Design review of a nanobody against an antibiotic biosynthesis monooxygenase family protein

Target sequence: MTQSESHVFRVDKFAVPDEARDEFLRQLLSKEDTIRAQPGFVQTFVLEQSSGPGEFNFVTIVEWENQDDFENARETIGALHERRNFDPQELFSRLGIEADIATYTQIDE

Starting nanobody (VHH) sequence: EVQLLESGGGEVQPGGSLRLSCAASGFTFSDLSISWYRQAPGKQREWVSTIGKNGNTTYAESVKGRFTISRDNAKNTLYLQMSSLRAEDTAVYYCARMADLWSWEEGPYRNVWGQGTLVTVKP

Structure prediction before any mutation:
């Protein structure tokens, strides 16, 4: 039993100002087909906060079959950004988007 | 350990100039976009300027033509050259590195903020 056999969940939490909502969603959704096509992709969720005092109003979750498939997908997306001269850090800085990013594994039982 | 440390703030007369510095440690400076923000008393923090990983610069409309962002990757240092300063530029200035959604680095996966440096433009 190794970590490479466990599903990996990449969870990104965002605090997106109201005026940045449309550009944020456009950018996020523009990569959906590429992500869904990667080996090891299981499913994805794009969630918007509906209530409560939490500071993050958007959360995305992408489930991968294992760590290697997640790492390969990350490299593929990174290379795509380089080819398109896209700098997501610049975009998020200018739009005032805060982020909290981590990977998770599911606790069984 | 990822750290950002601002310096260069102080008091200045209207029309004056200051250069702010932000020393970075704990990450590869040349592969990232770095920004300046400011927060005046009683106001929300606002974006001032960003220099991207490819060297492109962007500025808030309120500072265009007066402020110049730059960096020295060999020294891991970000700069903000401020000129034609006005009373409304009085604020605590912060440098920040935003989380990189598509690059996996060691260290925190959250935005990193410095402690700030105060700029006061006398009325």
């Amino acid at each position: 039993m190794t970590q490479s056999e466990s599903h990996v969940f990449r969870v990104d939490k965002f605090a997106v100002p109201d005026e940045a909502r449309d550009e944020f969603l456009r950018q996020l959704l523009s990569k959906e087909d590429t992500i869904r096509a990667q080996p090891g992709f299981v499913q994805t969720f794009v969630l918007e906060q509906s209530s409560g005092p939490g500071e993050f109003n958007f959360v995305t979750i992408v489930e991968w079959e294992n760590q290697d498939d997640f790492e390969n997908a990350r490299e593929t997306i990174g290379a795509l950004h380089e080819r398109r001269n896209f700098d997501p850090q610049e975009l998020f800085s200018r739009l005032g988007i805060e982020a909290d990013i981590a990977t998770y594994t599911q606790i069984d039982e | 350990e990822v750290q950002l440390l601002e310096s260069g703030g102080g008091e200045v007369q209207p029309g004056g100039s200051l250069r702010l510095s932000c020393a970075a440690s704990g990450f590869t400076f040349s592969d990232l976009s770095i920004s300046w923000y400011r927060q005046a008393p009683g106001k929300q923090r606002e974006w001032v300027s960003t220099i991207g990983k490819n060297g492109n610069t962007t500025y808030a409309e309120s500072v265009k033509g007066r402020f110049t962002i730059s960096r020295d990757n060999a020294k891991n240092t970000l700069y903000l050259q401020m000129s034609s300063l006005r009373a409304e530029d009085t604020a605590v200035y912060y440098c920040a590195r935003m989380a990189d959604l598509w690059s996996w680095e060691e260290g925190p996966y959250r935005n990193v903020w410095g402690q700030g440096t105060l700029v006061t433009v006398k009325p």

The site centred on the target's helical residues Gln89 to Arg94 and the preceding loop, which the binder met with CDR1, CDR2 and part of its framework. CDR3 also reached target strand residues Arg10, Phe14, Glu98 and Ile101, and helical residues Arg74, Ile77 and His81. Numbering is sequential along each chain and follows no antibody scheme. All structures and binding changes came from computed predictions of each variant's interface, and none was measured.

1. D100Q replaced a CDR3 aspartate that rested against target Gln89. In summary, the substitution was a predicted setback relative to the starting design. The mutant could not be placed reliably on the target, so its contacts were unknown. The aspartate's charge or shorter reach may have suited the loop, and it was retained.

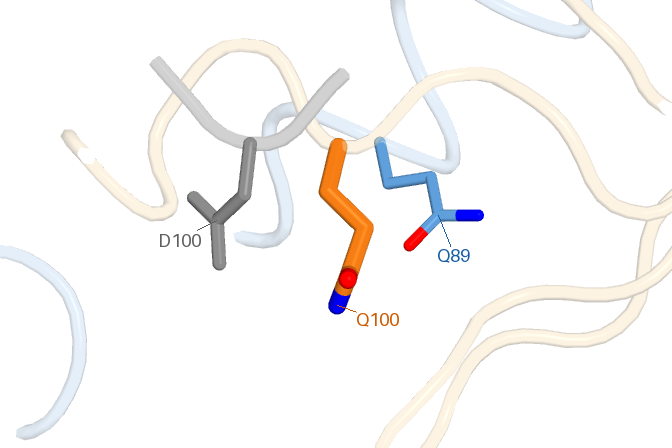
D100Q beside target Gln89, with the old side chain in gray, the new one in orange and the target residue in blue. Only one of the repeated predictions is pictured each time, with dashes for its possible hydrogen bonds; a bond that most other predictions lack is treated as absent in the text.

2. S33A removed the hydroxyl from a CDR1 serine that hydrogen-bonded to target Asp87 and met target Gln89 through packing and a backbone hydrogen bond. The mutant's predicted affinity was far lower than that of the starting design, which remained the current lead. No dependable pose emerged. Alanine has no side-chain hydrogen-bonding group, so loss of the link to Asp87 was a plausible cause.

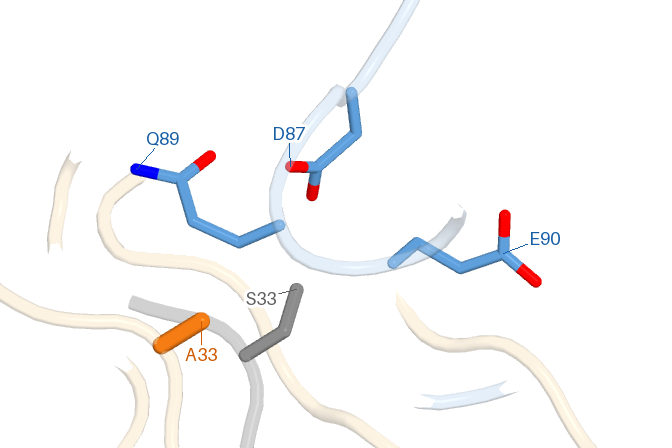
S33A with target Asp87, Gln89 and Glu90.

3. W104G removed a CDR3 indole that lay against target Arg10, Phe70 and Arg74. The computed effect was favorable for binding, and this mutant became the current lead. Gly104 only grazed Arg74, so new contacts at this position did not explain the gain. Less bulk or a freer backbone may have let the loop settle more comfortably.

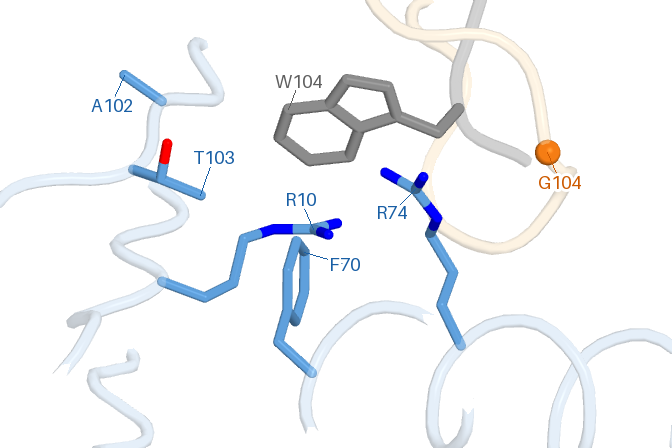
W104G with target Arg10, Phe70 and Arg74.

4. K53N replaced a CDR2 lysine that formed a salt bridge with target Glu82. The prediction amounted to a neutral change, and the current lead kept its lysine. Asn53 gave up the bridge and just brushed target Asp87. The ion pair probably contributed little, as is common where water competes for both charges.

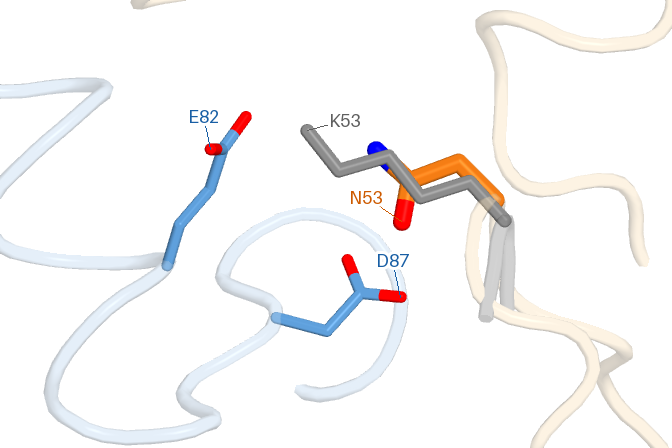
K53N with target Glu82 and Asp87.

5. N111Y put an aromatic ring in place of a CDR3 asparagine that touched and hydrogen-bonded to target Glu98. Modelled affinity fell far below that of the current lead, and the substitution was dropped. The mutant's position on the target was uncertain. Tyrosine was perhaps too large to reproduce the small amide's approach to this strand.

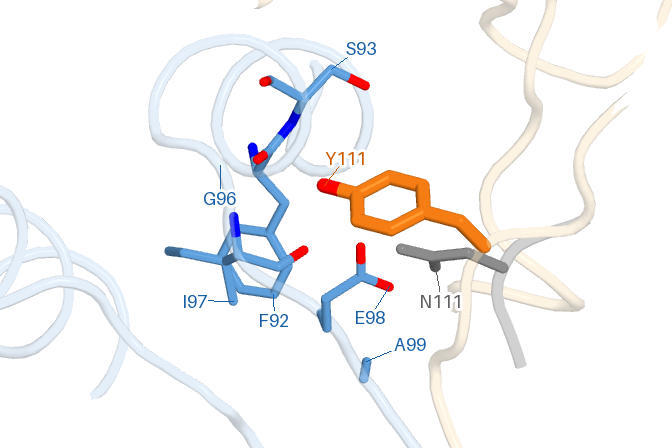
N111Y laid onto the earlier design's pose, with target Phe92, Ser93, Gly96 and Glu98.

6. T50L enlarged a CDR2 residue that sat against target Glu90. Its predicted effect on binding was unfavorable, so Thr50 stayed. Leu50 contacted both Gln89 and Glu90 of the target, and binder Arg45 gained a salt bridge to target Glu98. However, hydrogen bonds from binder Thr58 to Glu90 and from the binder's Ser103 backbone to target Arg74 disappeared. The larger nonpolar group may have disturbed the polar contacts around the glutamate.

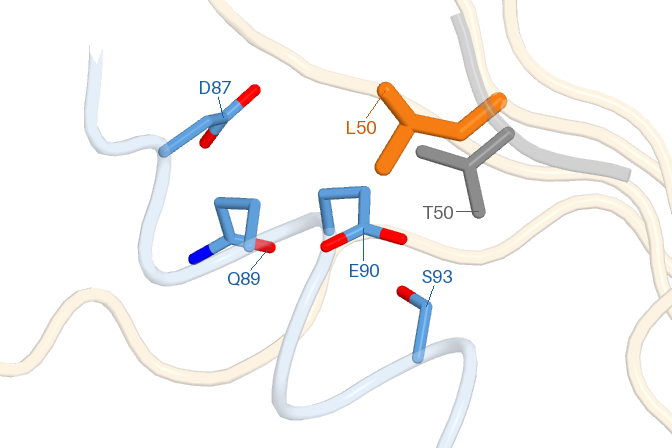
T50L with target Asp87, Gln89, Glu90 and Ser93.

7. S33H and A99N came together. Binder Ser33 had hydrogen-bonded to target Asp87 and Gln89, while binder Ala99 in CDR3 had lightly touched the target's Gln89, Ala99 and Ile101. The pair was a large predicted setback and was not kept. No trustworthy pose was available to interpret. Together with S33A, the result suggested a need for serine at position 33, although A99N could also have contributed.

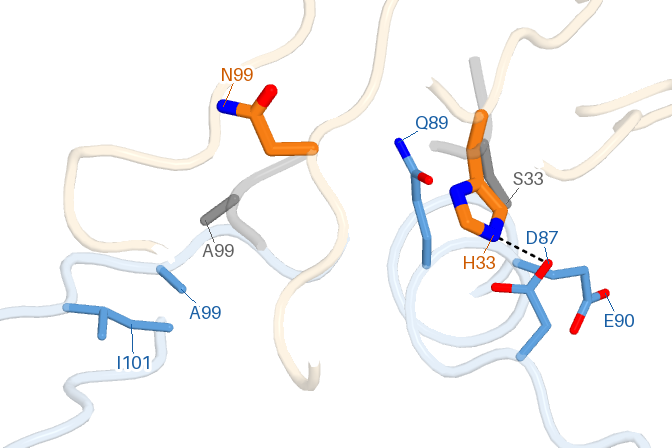
S33H and A99N with target Asp87, Gln89, Glu90, Ala99 and Ile101.

8. D100F and N111L made two CDR3 positions hydrophobic. In the current lead, Asp100 skimmed target Gln89 and Ile101, and Asn111 hydrogen-bonded to target Glu98. The mutant's expected affinity was lower, and neither substitution was carried forward. The binder shifted, with Phe100 against Gln89 and Leu111 against target Gly96, its backbone bonding to Glu98. Binder Tyr37 and Trp47 lost their packing against target Ser93. That loss may have outweighed the new contacts, but neither substitution could be singled out.

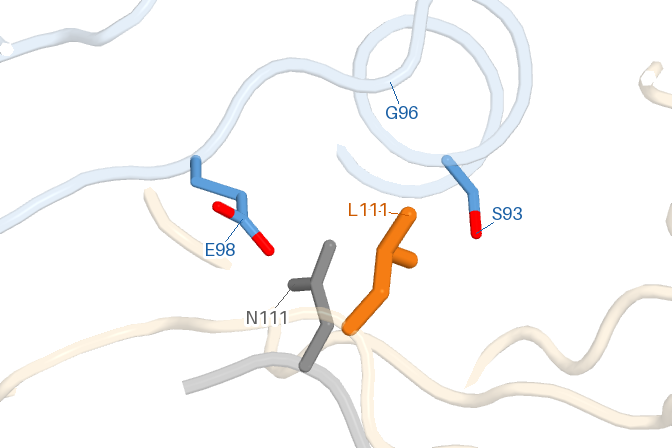
N111L with target Ser93, Gly96 and Glu98, the old binder laid onto the new pose.

9. L101A shortened a CDR3 leucine that packed against target Phe14, Phe92 and Ile101 and bonded through its backbone to target Arg10. The result was a large predicted improvement, and this mutant became the current lead. Ala101 still met both phenylalanines, while its backbone now bonded to target Gln89. Neighbouring binder Trp102 gained contact with Phe14, although binder Ser33 and Met98 lost their backbone bonds to Gln89. A methyl group seemingly fitted this hydrophobic patch while leaving more room for the tryptophan.

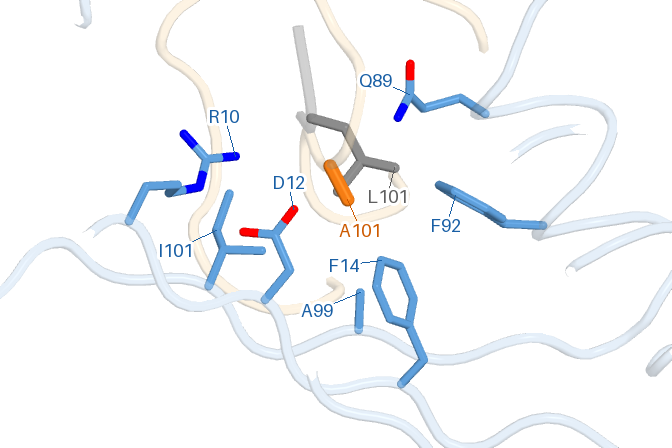
L101A with target Arg10, Phe14, Gln89, Phe92 and Ile101.

10. L32F and G52T changed a CDR1 leucine with no persistent target contact and a CDR2 glycine that just reached target Asp87. Predicted affinity was higher than that of the current lead, which this mutant replaced. Thr52 packed against target Asp87 and Glu90, whereas Phe32 only brushed target Gln89. Binder Ser33 regained its backbone bond to Gln89, and binder Asn56 bonded to target Asn85. A closer fit along this loop and helix may have explained the gain, though neither substitution was tested alone.

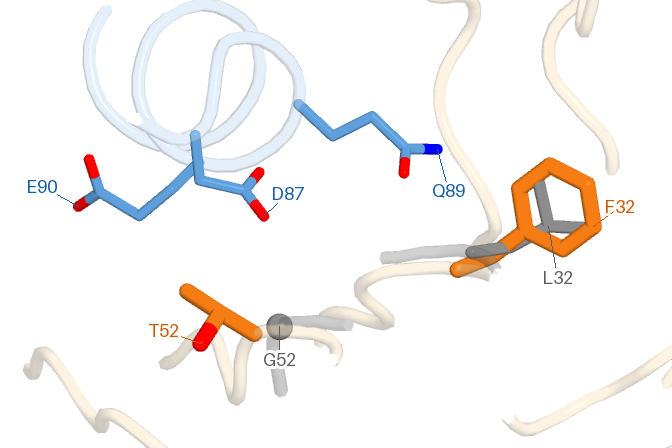
G52T and L32F with target Asp87, Gln89 and Glu90.

11. S103T added a methyl group to a CDR3 serine in marginal contact with target Arg74. The modelled effect was unfavorable for binding, and the serine was kept. Thr103 lightly touched Arg74 and target Gly78, while binder Trp102 lost contact with target Phe14. Branching next to the tryptophan may have altered how it sat.

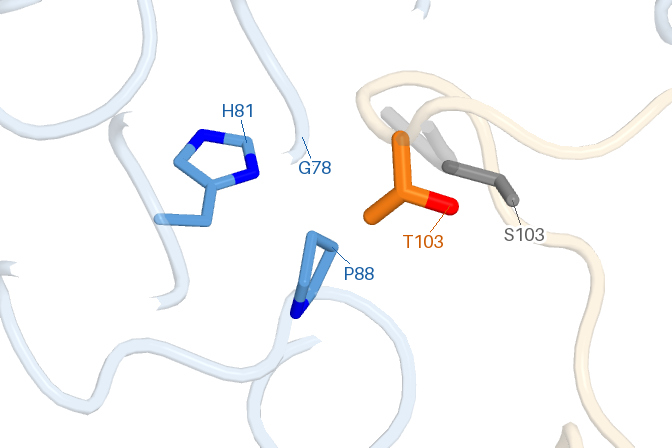
S103T with target Gly78, His81 and Pro88.

12. T58V exchanged a hydroxyl for a methyl in a CDR2 threonine that touched and hydrogen-bonded to target Glu90. This was a predicted setback, leaving the current lead unchanged. Val58 preserved the packing but lost the hydrogen bond. Because the two side chains are similar in shape, the hydroxyl was very likely what mattered.

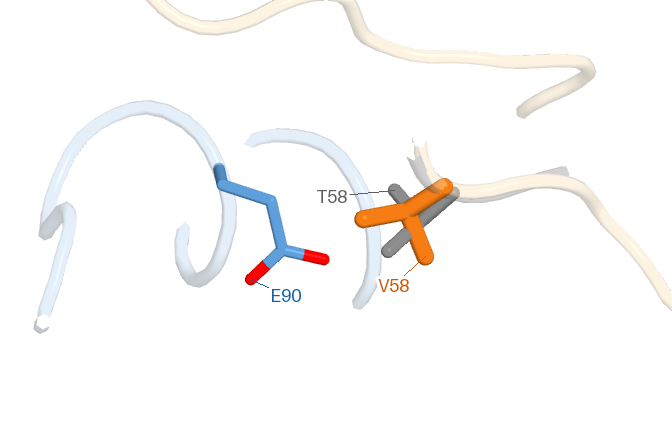
T58V with target Glu90.

13. S103F and G104Q enlarged adjacent CDR3 residues. Both had grazed target Arg74, and Gly104 had also skimmed target Glu75 and Gly78. Computed affinity was far lower than that of the current lead, and the pair was set aside. Both new side chains made only glancing contacts, while binder Trp102 lost its backbone bond to target His81 and binder Asp100 its packing against target Pro88. Added bulk at either position may have distorted the loop.

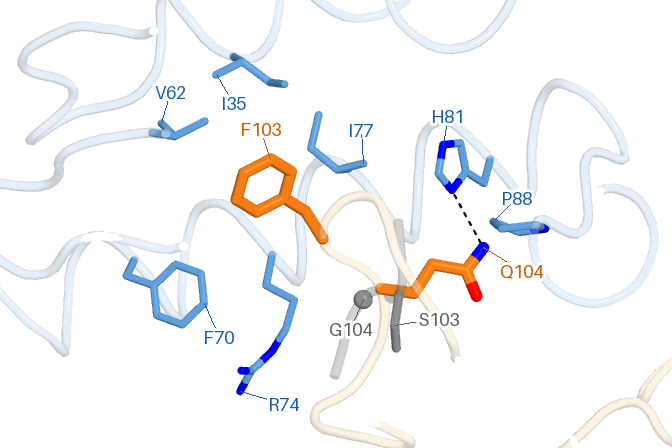
S103F and G104Q with target Phe70, Arg74, Ile77, His81 and Pro88, the old binder laid onto the new pose.

14. D100L and G104R replaced the binder aspartate lying against target Pro88 and Gln89 and the glycine near target Arg74, Glu75 and Gly78. Their joint effect was predicted to be unfavorable for binding, and neither was adopted. Leu100 kept the aspartate's partners, and Arg104 lay along the target helix, forming salt bridges with Glu75 and Glu82. Yet binder Ala101 lost its contacts with target Arg10 and Ile101, and binder Trp102 parted from target Leu91. The new ion pairs apparently did not offset the poorer seating of these residues or the loss of the aspartate.

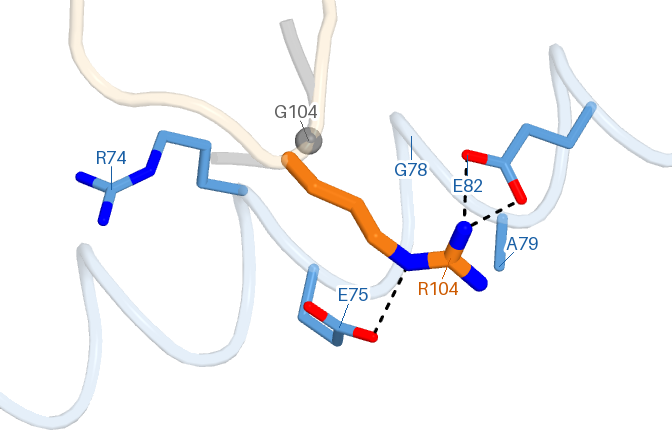
G104R with target Arg74, Glu75, Gly78, Ala79 and Glu82.

15. E105D shortened a CDR3 glutamate that made slight contact with target Arg74. The mutant's predicted affinity was lower than that of the current lead, so Glu105 remained. Asp105 touched Arg74 just as lightly, and binder Phe32 gained packing against target Gln89. These contacts did not explain the decline.

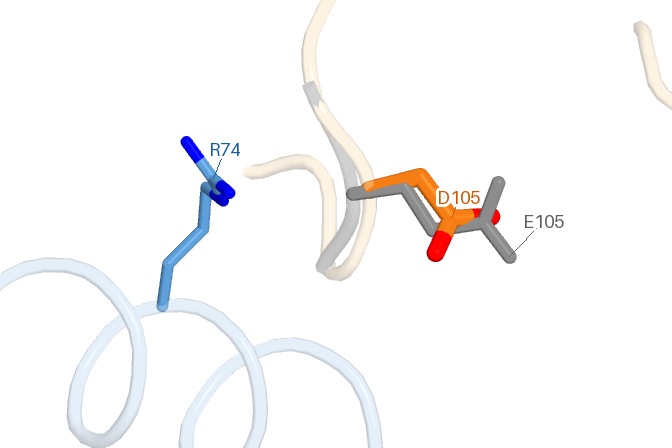
E105D with target Arg74.

16. R97N replaced an arginine at the base of CDR3 that scarcely reached target Gln89. Overall, the predicted change was neutral, and it was not carried forward. Asn97 hydrogen-bonded to Gln89 and binder Phe32 packed against the same residue, but binder Trp102 lost contact with target Leu91. The gains and the loss may have roughly cancelled.

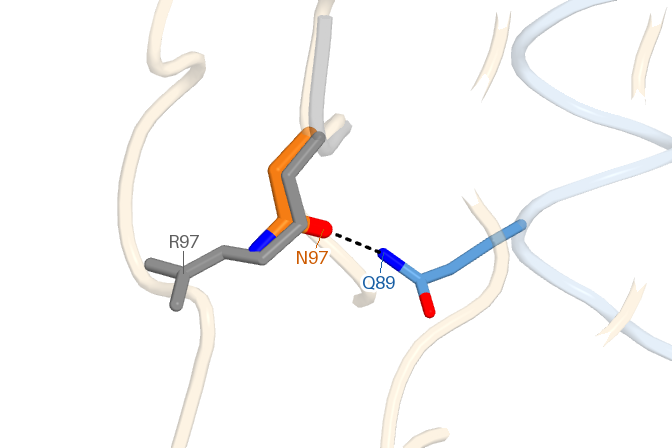
R97N with target Gln89.

The best design overall was mutant 10, carrying L32F, G52T, L101A and W104G. Its predicted binding ranked far above that of the start, and its interface was modelled with confidence.

Final sequence: EVQLLESGGGEVQPGGSLRLSCAASGFTFSDFSISWYRQAPGKQREWVSTITKNGNTTYAESVKGRFTISRDNAKNTLYLQMSSLRAEDTAVYYCARMADAWSGEEGPYRNVWGQGTLVTVKP

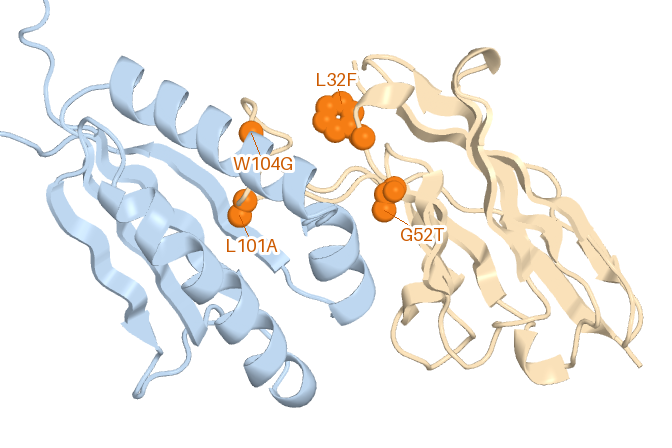
The whole final complex, with the target in pale blue, the binder in pale orange and the side chains that differ from the start as orange spheres.

The predictions favored compact polar side chains facing the target's acidic residues: binder Ser33 for Asp87, Thr50 and Thr58 for Glu90, and Asn111 for Glu98. Binder Phe32 and Thr52 helped as a pair, and every mutant that replaced binder Asp100 fared worse. Binder Ser35, Tyr37 and Trp47 surrounded target Ser93, although they were never varied.

At the hydrophobic patch around target Phe14 and Phe92, the predictions favored a single large aromatic among small neighbours. Binder Trp102, also never varied, reached those rings as well as target Phe24, Leu28, Phe86 and Leu91, and the loop did best with Ala101, Ser103 and Gly104 beside it. The changes to avoid were added bulk around that tryptophan and removal of the side-chain hydrogen bonds to target Asp87, Glu90 and Glu98. Salt bridges to target Glu75 and Glu82 showed no clear predicted benefit.